# A minibinder against a Bacteroidota sensor of ECF-type sigma factor

Target, the sensor of ECF-type sigma factor: MKRKIVVFTILATFCAMNILAQNANRQRLDAYKIAFFTKRLNLTPTEAEKFWPVYNEYQDNKNKIQIERQELNRNFNQNELNMSEKEMIDSGDKLVGLEVREAALAQEFHHKIKTVLSPVKVLRLYQAENQYRLQLLKELQERREVRVNQNIRQQ

Starting minibinder: SDIEEMYESVDLSDPDSAMEFLENVLEDMLLNGDDANSIEELFQFFDALEEIAAEVKAAGEITPAQRDRISQIVTAAYEIFQISEDE

The two are predicted to dock like this:
């Protein structure tokens, strides 16, 4: 009971902060992400108008799958001693089911996006999330360097 | 681990302390290939801390409201980090 209360409290706090972050994040996420992907894919205005609704829907659905996966894994990690063998089998079935859903989602996305983008841009898109992550790491390291140098000067 | 120790030692009255914490959380999650949506949320938190740091520097002081915002950001970032550890 105490572990379930603590988990619920953490999840409720996370949900409330996610709601507030979602309002601010949508504006900032759109601005930075739009600039990166527009440049990386060389999107025309017509392509961008069709691309972003499809891409954002895909990303939102992937995030829902990831959240469900994390919830299943967390439940097992926290409740293994209290789970029946049937419950463990059911959780395993659900985890595999999420993999099937994720693959279907990726295939549906691919079918939609290849009607919007040229084949070269489609292939660049599939590399772009990893490249976006690496660009964010580079920017973080550069921001850290500037901040540290400014603090040294003001000591 | 190291992130937990850093979280326990953040100086909420010093925006640079909070920014250092988020830098370490972001770097860890970026290097581990963690969820892109979580990373982008953390970058928005980092941008908010940079804005607070600039305000504090310009004013020469930190307000209670700014200290509360820092506390909320640091707590939210740590909670996101803890959830990502389950991968």
């Amino acid at each position: 009971m105490k572990r379930k209360i603590v988990v619920f409290t953490i999840l409720a706090t996370f949900c409330a902060m996610n709601i507030l972050a979602q309002n601010a994040n949508r504006q900032r996420l759109d601005a930075y992400k739009i600039a990166f992907f527009t440049k990386r894919l060389n999107l025309t205005p017509t392509e961008a108008e069709k691309f972003w609704p499809v891409y954002n829907e895909y990303q939102d659905n992937k995030n829902k799958i990831q959240i469900e996966r994390q919830e299943l894994n967390r439940n097992f990690n926290q409740n293994e001693l209290n789970m029946s063998e049937k419950e463990m089998i059911d959780s395993g079935d659900k985890l595999v089911g999420l993999e099937v859903r994720e693959a279907a989602l990726a295939q549906e996305f691919h079918h939609k996006i290849k009607t919007v983008l040229s084949p070269v841009k489609v292939l660049r898109l599939y590399q772009a999330e990893n490249q976006y992550r690496l660009q964010l790491l580079k920017e973080l390291q550069e921001r850290r360097e500037v901040r540290v140098n400014q603090n040294i000067r003001q000591q | 681990s190291d992130i937990e120790e850093m979280y326990e030692s953040v100086d909420l009255s010093d925006p640079d302390s909070a920014m250092e914490f988020l830098e370490n959380v972001l770097e860890d999650m970026l290097l581990n290939g963690d969820d892109a949506n979580s990373i982008e949320e953390l970058f928005q938190f980092f941008d908010a801390l940079e804005e607070i740091a600039a305000e504090v520097k310009a004013a020469g002081e930190i307000t209670p409201a700014q200290r509360d915002r820092i506390s909320q950001i640091v707590t939210a970032a740590y909670e996101i980090f803890q959830i990502s550890e389950d991968e």

All structures and outcomes were computed rather than measured, by comparing predicted interfaces.

## Round 1: leucine in place of Gln44

With leucine in place of the binder's Gln44, predicted affinity rose above that of the starting design. On helix 3, glutamine had rested against target Asn25, whereas leucine also reached Arg26 and Leu29, whose hydrocarbon portions plausibly suited a nonpolar partner. The binder shifted, its Glu41 gaining a salt bridge to target Arg26 and its Glu51 a hydrogen bond to target Asn25. This variant became the reference, the best design so far and the basis for the next mutation.

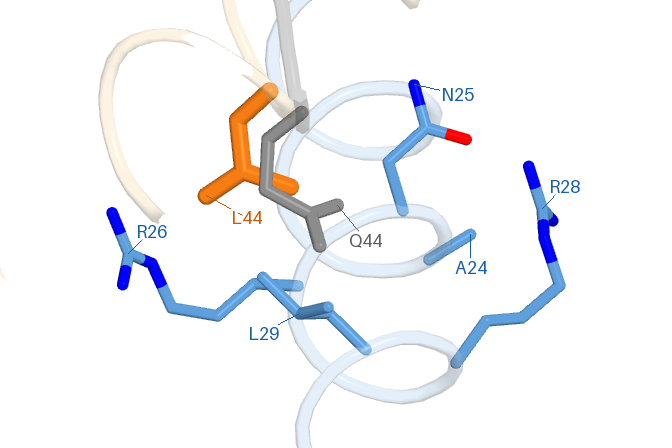
Leucine (orange) in place of binder Gln44 (gray), with target residues including Asn25, Arg26 and Leu29 in blue. Here and below, any dashes link polar atoms that lie close in one sampled model; the text follows the consensus of the predictions, so the two can differ.

## Round 2: tyrosine in place of Glu51

Tyrosine in place of the binder's Glu51 sank predicted affinity far below the reference. The glutamate, on helix 3, had hydrogen-bonded to target Asn25. The variant could not be placed reliably on the target, so a poor fit of the bulky ring remained conjecture. Glu51 stayed.

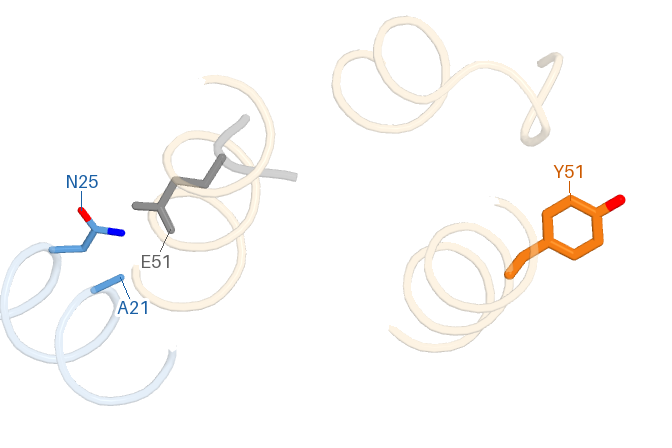
Tyrosine in place of Glu51, overlaid on the earlier pose, with target Ala21 and Asn25.

## Round 3: leucine in place of Phe46

In silico, leucine in place of the binder's Phe46 raised affinity, and it was kept. Both side chains lay against target Arg143 from helix 3, while binder Asn24 gained a hydrogen bond to target Arg144. The local contacts did not explain the improvement.

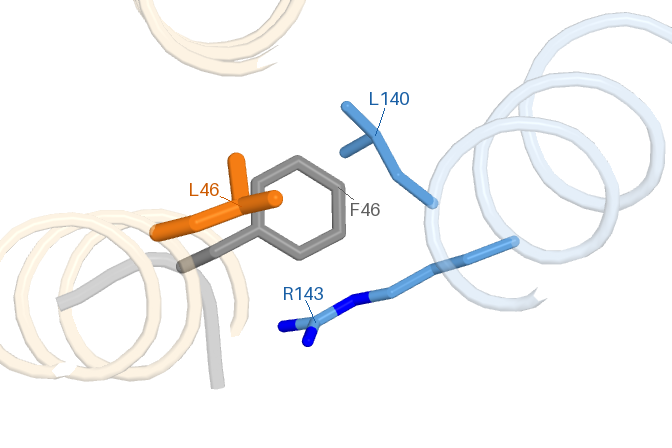
Leucine in place of Phe46, with target Leu140 and Arg143.

## Round 4: leucine in place of Ala36

For leucine in place of the binder's Ala36, modelled affinity rose. Alanine, early in helix 3, had made no consistent contact, but leucine nestled against target Glu129, Tyr132 and Arg133. It probably helped by covering an aromatic ring and the aliphatic stems of two charged residues. Binder Asp34 and Asn37 also gained hydrogen bonds to target Arg133 and Gln59, respectively. Leu36 joined the reference.

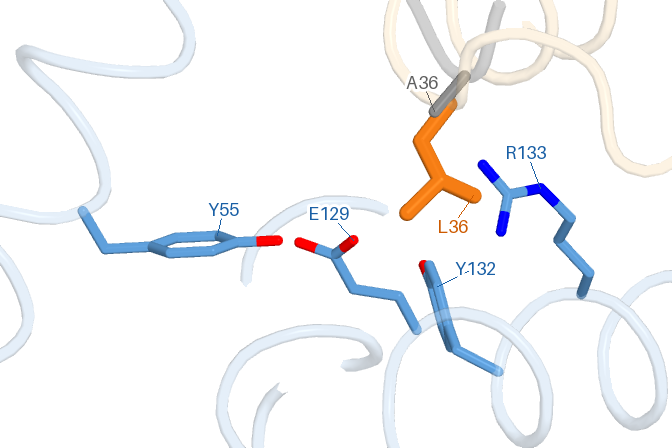
Leucine in place of Ala36, with target Tyr55, Glu129, Tyr132 and Arg133.

## Round 5: glutamine in place of Leu44

Restoring glutamine in place of the binder's Leu44 took expected affinity below the reference. Leucine had covered target Asn25, Arg26 and Leu29, while glutamine only grazed Arg26, and binder Glu41 lost its salt bridge. The reversal supported a nonpolar preference here, and leucine remained.

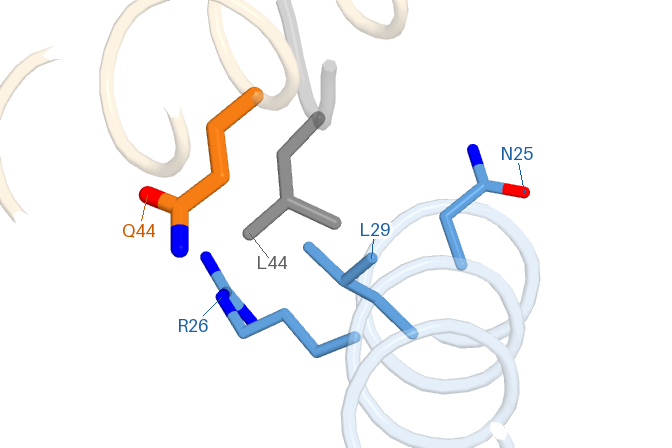
Glutamine in place of Leu44, with target Asn25, Arg26 and Leu29.

## Round 6: threonine in place of Phe43, tyrosine in place of Glu51

In silico, threonine in place of Phe43 together with tyrosine in place of Glu51, both on binder helix 3, lowered affinity sharply. Phe43 had lain against target Leu136 and Leu140, and Glu51 had bonded to target Asn25. No dependable binding geometry emerged, and the pair was dropped. Since Tyr51 alone had caused a large fall, threonine's share was unknown.

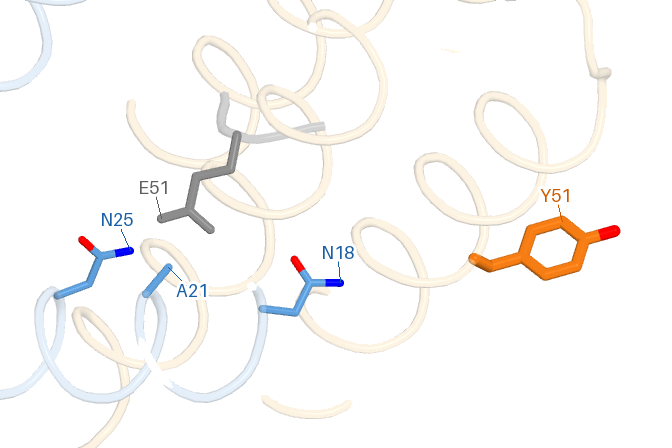
Tyrosine in place of Glu51, overlaid on the earlier pose, with target Asn18, Ala21 and Asn25.

## Round 7: glutamine in place of Asp16

With glutamine in place of the binder's Asp16, predicted affinity stayed level. On helix 2, aspartate had formed a salt bridge with target Arg147 and a hydrogen bond with Asn151. Glutamine hydrogen-bonded to Arg147 and leaned against it, perhaps offsetting those losses. Asp16 was retained.

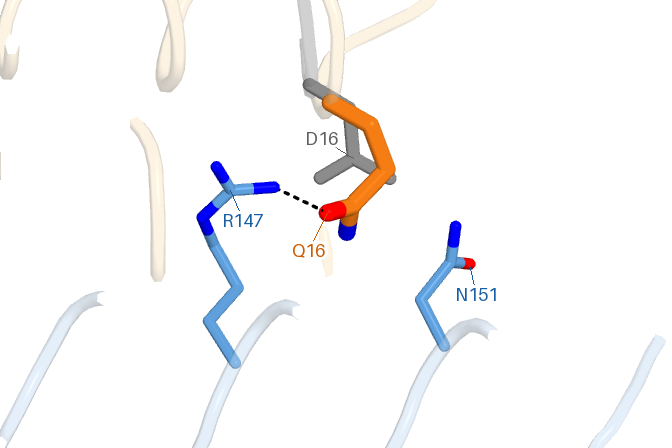
Glutamine in place of Asp16, with target Arg147 and Asn151.

## Round 8: tyrosine in place of Leu46

Tyrosine in place of the binder's Leu46 left computed affinity near the reference and was not adopted. It kept the contact with target Arg143, although binder Asp16 lost its salt bridge to target Arg147. Tolerance of this ring argued against size alone as the reason leucine had surpassed phenylalanine.

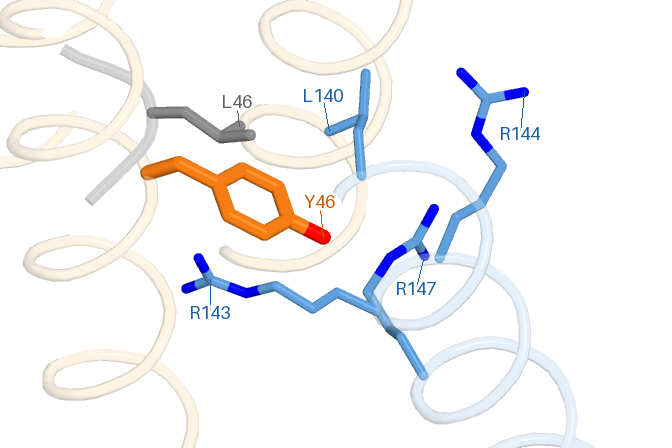
Tyrosine in place of Leu46, with target Leu140, Arg143, Arg144 and Arg147.

## Round 9: glycine in place of Ile39

Glycine in place of the binder's Ile39 was predicted to lower affinity. Isoleucine had only brushed target Arg133 and Leu136, and glycine made no lasting contact. Other contacts rearranged: binder Glu40 gained a hydrogen bond to target Tyr132, for example, while binder Leu46 parted from target Arg143. Glycine's flexible backbone may have loosened helix 3. Ile39 stayed.

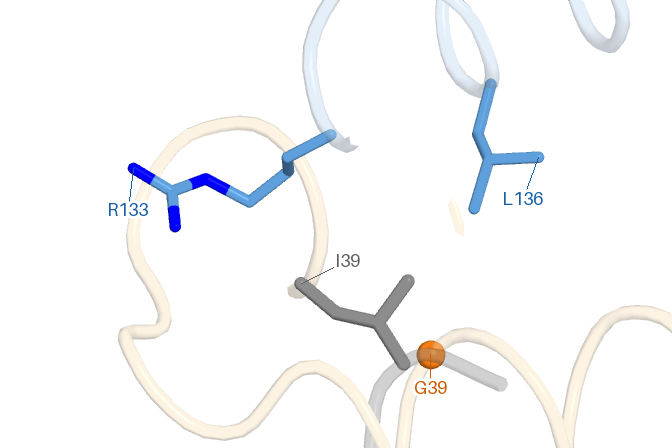
Glycine in place of Ile39, with target Arg133 and Leu136.

## Round 10: asparagine in place of Asp16

For asparagine in place of the binder's Asp16, modelled affinity held level. The amide kept the hydrogen bond to target Asn151 and exchanged the Arg147 salt bridge for another hydrogen bond. As with glutamine, the charge seemed dispensable. The reference was unchanged.

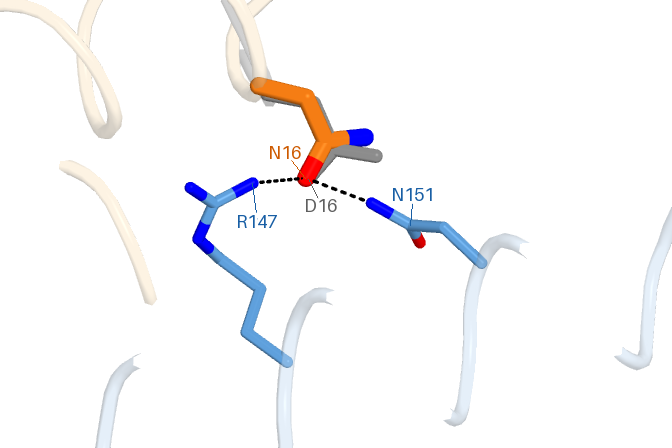
Asparagine in place of Asp16, with target Arg147 and Asn151.

## Round 11: glutamine in place of Ser38

With glutamine in place of the binder's Ser38, expected affinity roughly matched the reference. Both residues merely skimmed target Gln66 from helix 3, and a new contact between binder Asn37 and target Asn63 brought no evident benefit. Serine remained.

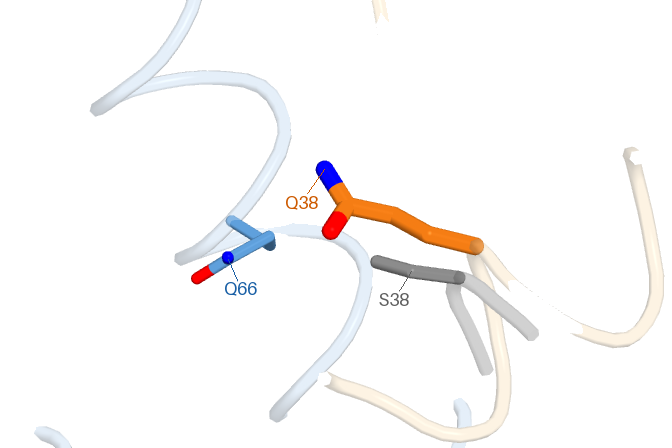
Glutamine in place of Ser38, with target Gln66.

## Round 12: asparagine in place of Glu41, glutamine in place of Glu51

In silico, asparagine in place of Glu41 and glutamine in place of Glu51, both on binder helix 3, did not appreciably alter affinity. At position 41, the salt bridge to target Arg26 became a hydrogen bond. Position 51 traded its bond to target Asn25 for a faint contact with Asn18. Neither mutation was kept, but their tolerance suggested that tyrosine's penalty at 51 involved more than lost charge.

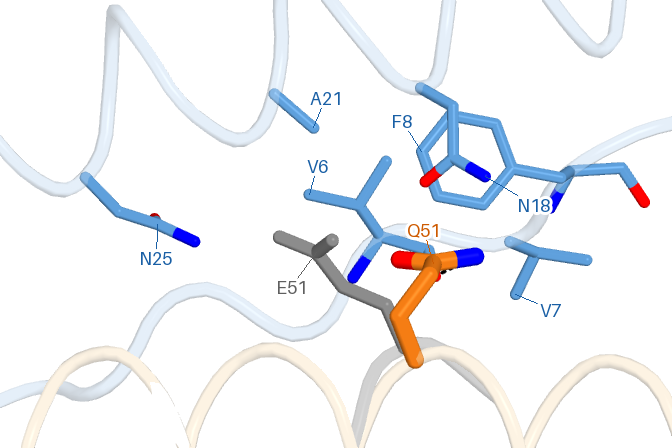
Glutamine in place of Glu51, with target residues including Asn18, Ala21 and Asn25.

## Round 13: alanine in place of Ile83

For alanine in place of the binder's Ile83, predicted affinity rose, giving a new reference. Both residues sat against target Arg69 and Gln70 from helix 4. The smaller side chain may have let the binder settle better, since its Gln82 gained a hydrogen bond to target Asn77, its Gly33 backbone bonded to target Arg133, and its Asn37 met target Asn63.

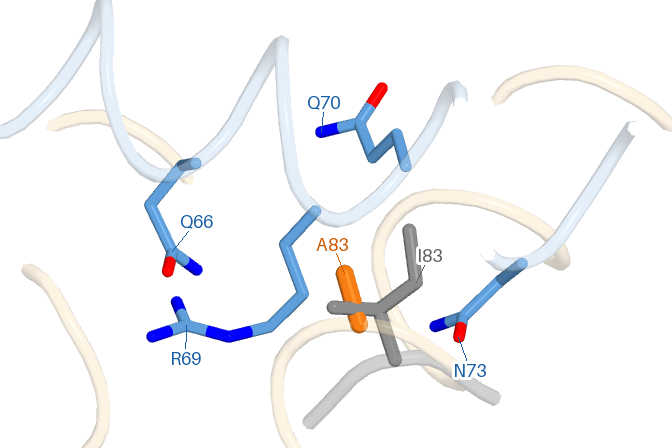
Alanine in place of Ile83, with target Gln66, Arg69, Gln70 and Asn73.

## Round 14: tyrosine in place of Leu46, lysine in place of Glu87

A binder with tyrosine in place of Leu46 and lysine in place of Glu87 stayed level with the reference in computed affinity. Tyrosine again preserved contact with target Arg143. The terminal glutamate had rested on target Arg69, near the like-charged Glu102, whereas lysine only grazed Arg69 and Glu99. Relief of repulsion may have balanced lost packing. Neither mutation was carried forward.

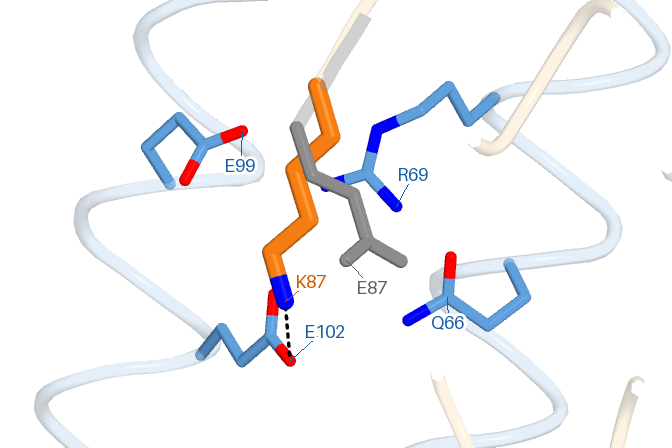
Lysine in place of Glu87, with target Gln66, Arg69, Glu99 and Glu102.

## Round 15: valine in place of Glu79

Valine in place of the binder's Glu79 was predicted to weaken binding. From helix 4, glutamate had lain along target Arg74 and paired with its charge. Short, neutral valine held no stable contact, which probably accounted for the decline. Binder Asp35 and Gln82 also lost their respective links to target Lys62 and Asn77. Glu79 was retained.

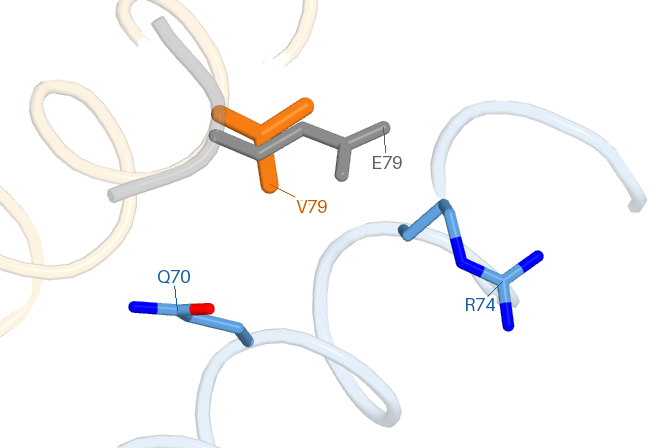
Valine in place of Glu79, with target Gln70 and Arg74.

## Round 16: alanine in place of Asp34, leucine in place of Asp86

With alanine in place of Asp34 and leucine in place of Asp86, the binder's modelled affinity rose, and both were kept. Loop position 34 preserved its backbone hydrogen bond to target Arg133, although binder Gly33 lost its own. On helix 4, position 86 exchanged a hydrogen bond to target Asn73 for packing against Arg69 and Asn73. The added burial may have helped, but neither mutation was tested alone.

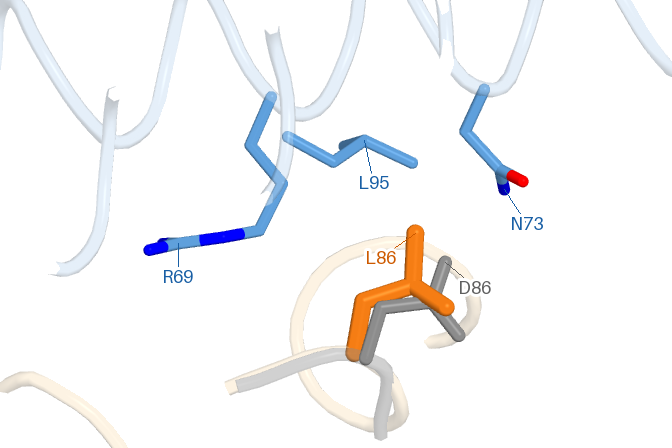
Leucine in place of Asp86, with target Arg69, Asn73 and Leu95.

## Round 17: aspartate in place of Glu20

Aspartate in place of the binder's Glu20 left expected affinity level with the reference. Both acids formed salt bridges from helix 2 to target Arg144 and Arg147, whose flexible side chains presumably accommodated either length. Glu20 stayed.

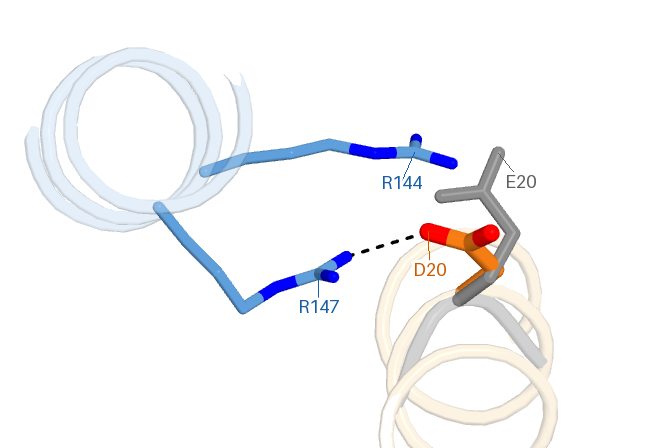
Aspartate in place of Glu20, with target Arg144 and Arg147.

## The resulting design

The best design, from round 16, carried Ala34, Leu36, Leu44, Leu46, Ala83 and Leu86. Its predicted affinity far exceeded that of the start, and its interface was modelled with confidence.

Final sequence: SDIEEMYESVDLSDPDSAMEFLENVLEDMLLNGADLNSIEELFLFLDALEEIAAEVKAAGEITPAQRDRISQIVTAAYEIFQASELE

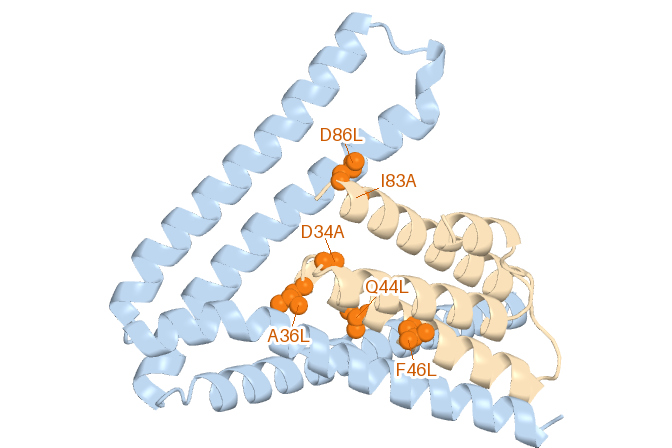
The final complex, with the target pale blue, the binder pale orange and side chains differing from the start as orange spheres.

## What the target asked of a binder

The predictions favored nonpolar side chains on binder helix 3: leucine at 36 against target Glu129, Tyr132 and Arg133, leucine at 44 against target Asn25 and Arg26, and leucine or tyrosine at 46 against target Arg143. Binder Leu26, Leu30, Leu31 and Phe43 covered the target's Leu136, Leu137 and Leu140, though none was varied alone.

Around this core, binder acids met target arginines. Glutamate was preferred to valine at 79, opposite target Arg74, whereas positions 16, 41 and 51 tolerated neutral amides and position 20 took either acid. The salt bridges from binder Glu23, Glu27, Asp47 and Glu50 went untested. On helix 4, the predictions favored a small alanine at 83 and, together with alanine at loop position 34, leucine at 86. They disfavored glycine at 39, glutamine at 44, phenylalanine at 46 and, most strongly, tyrosine at 51.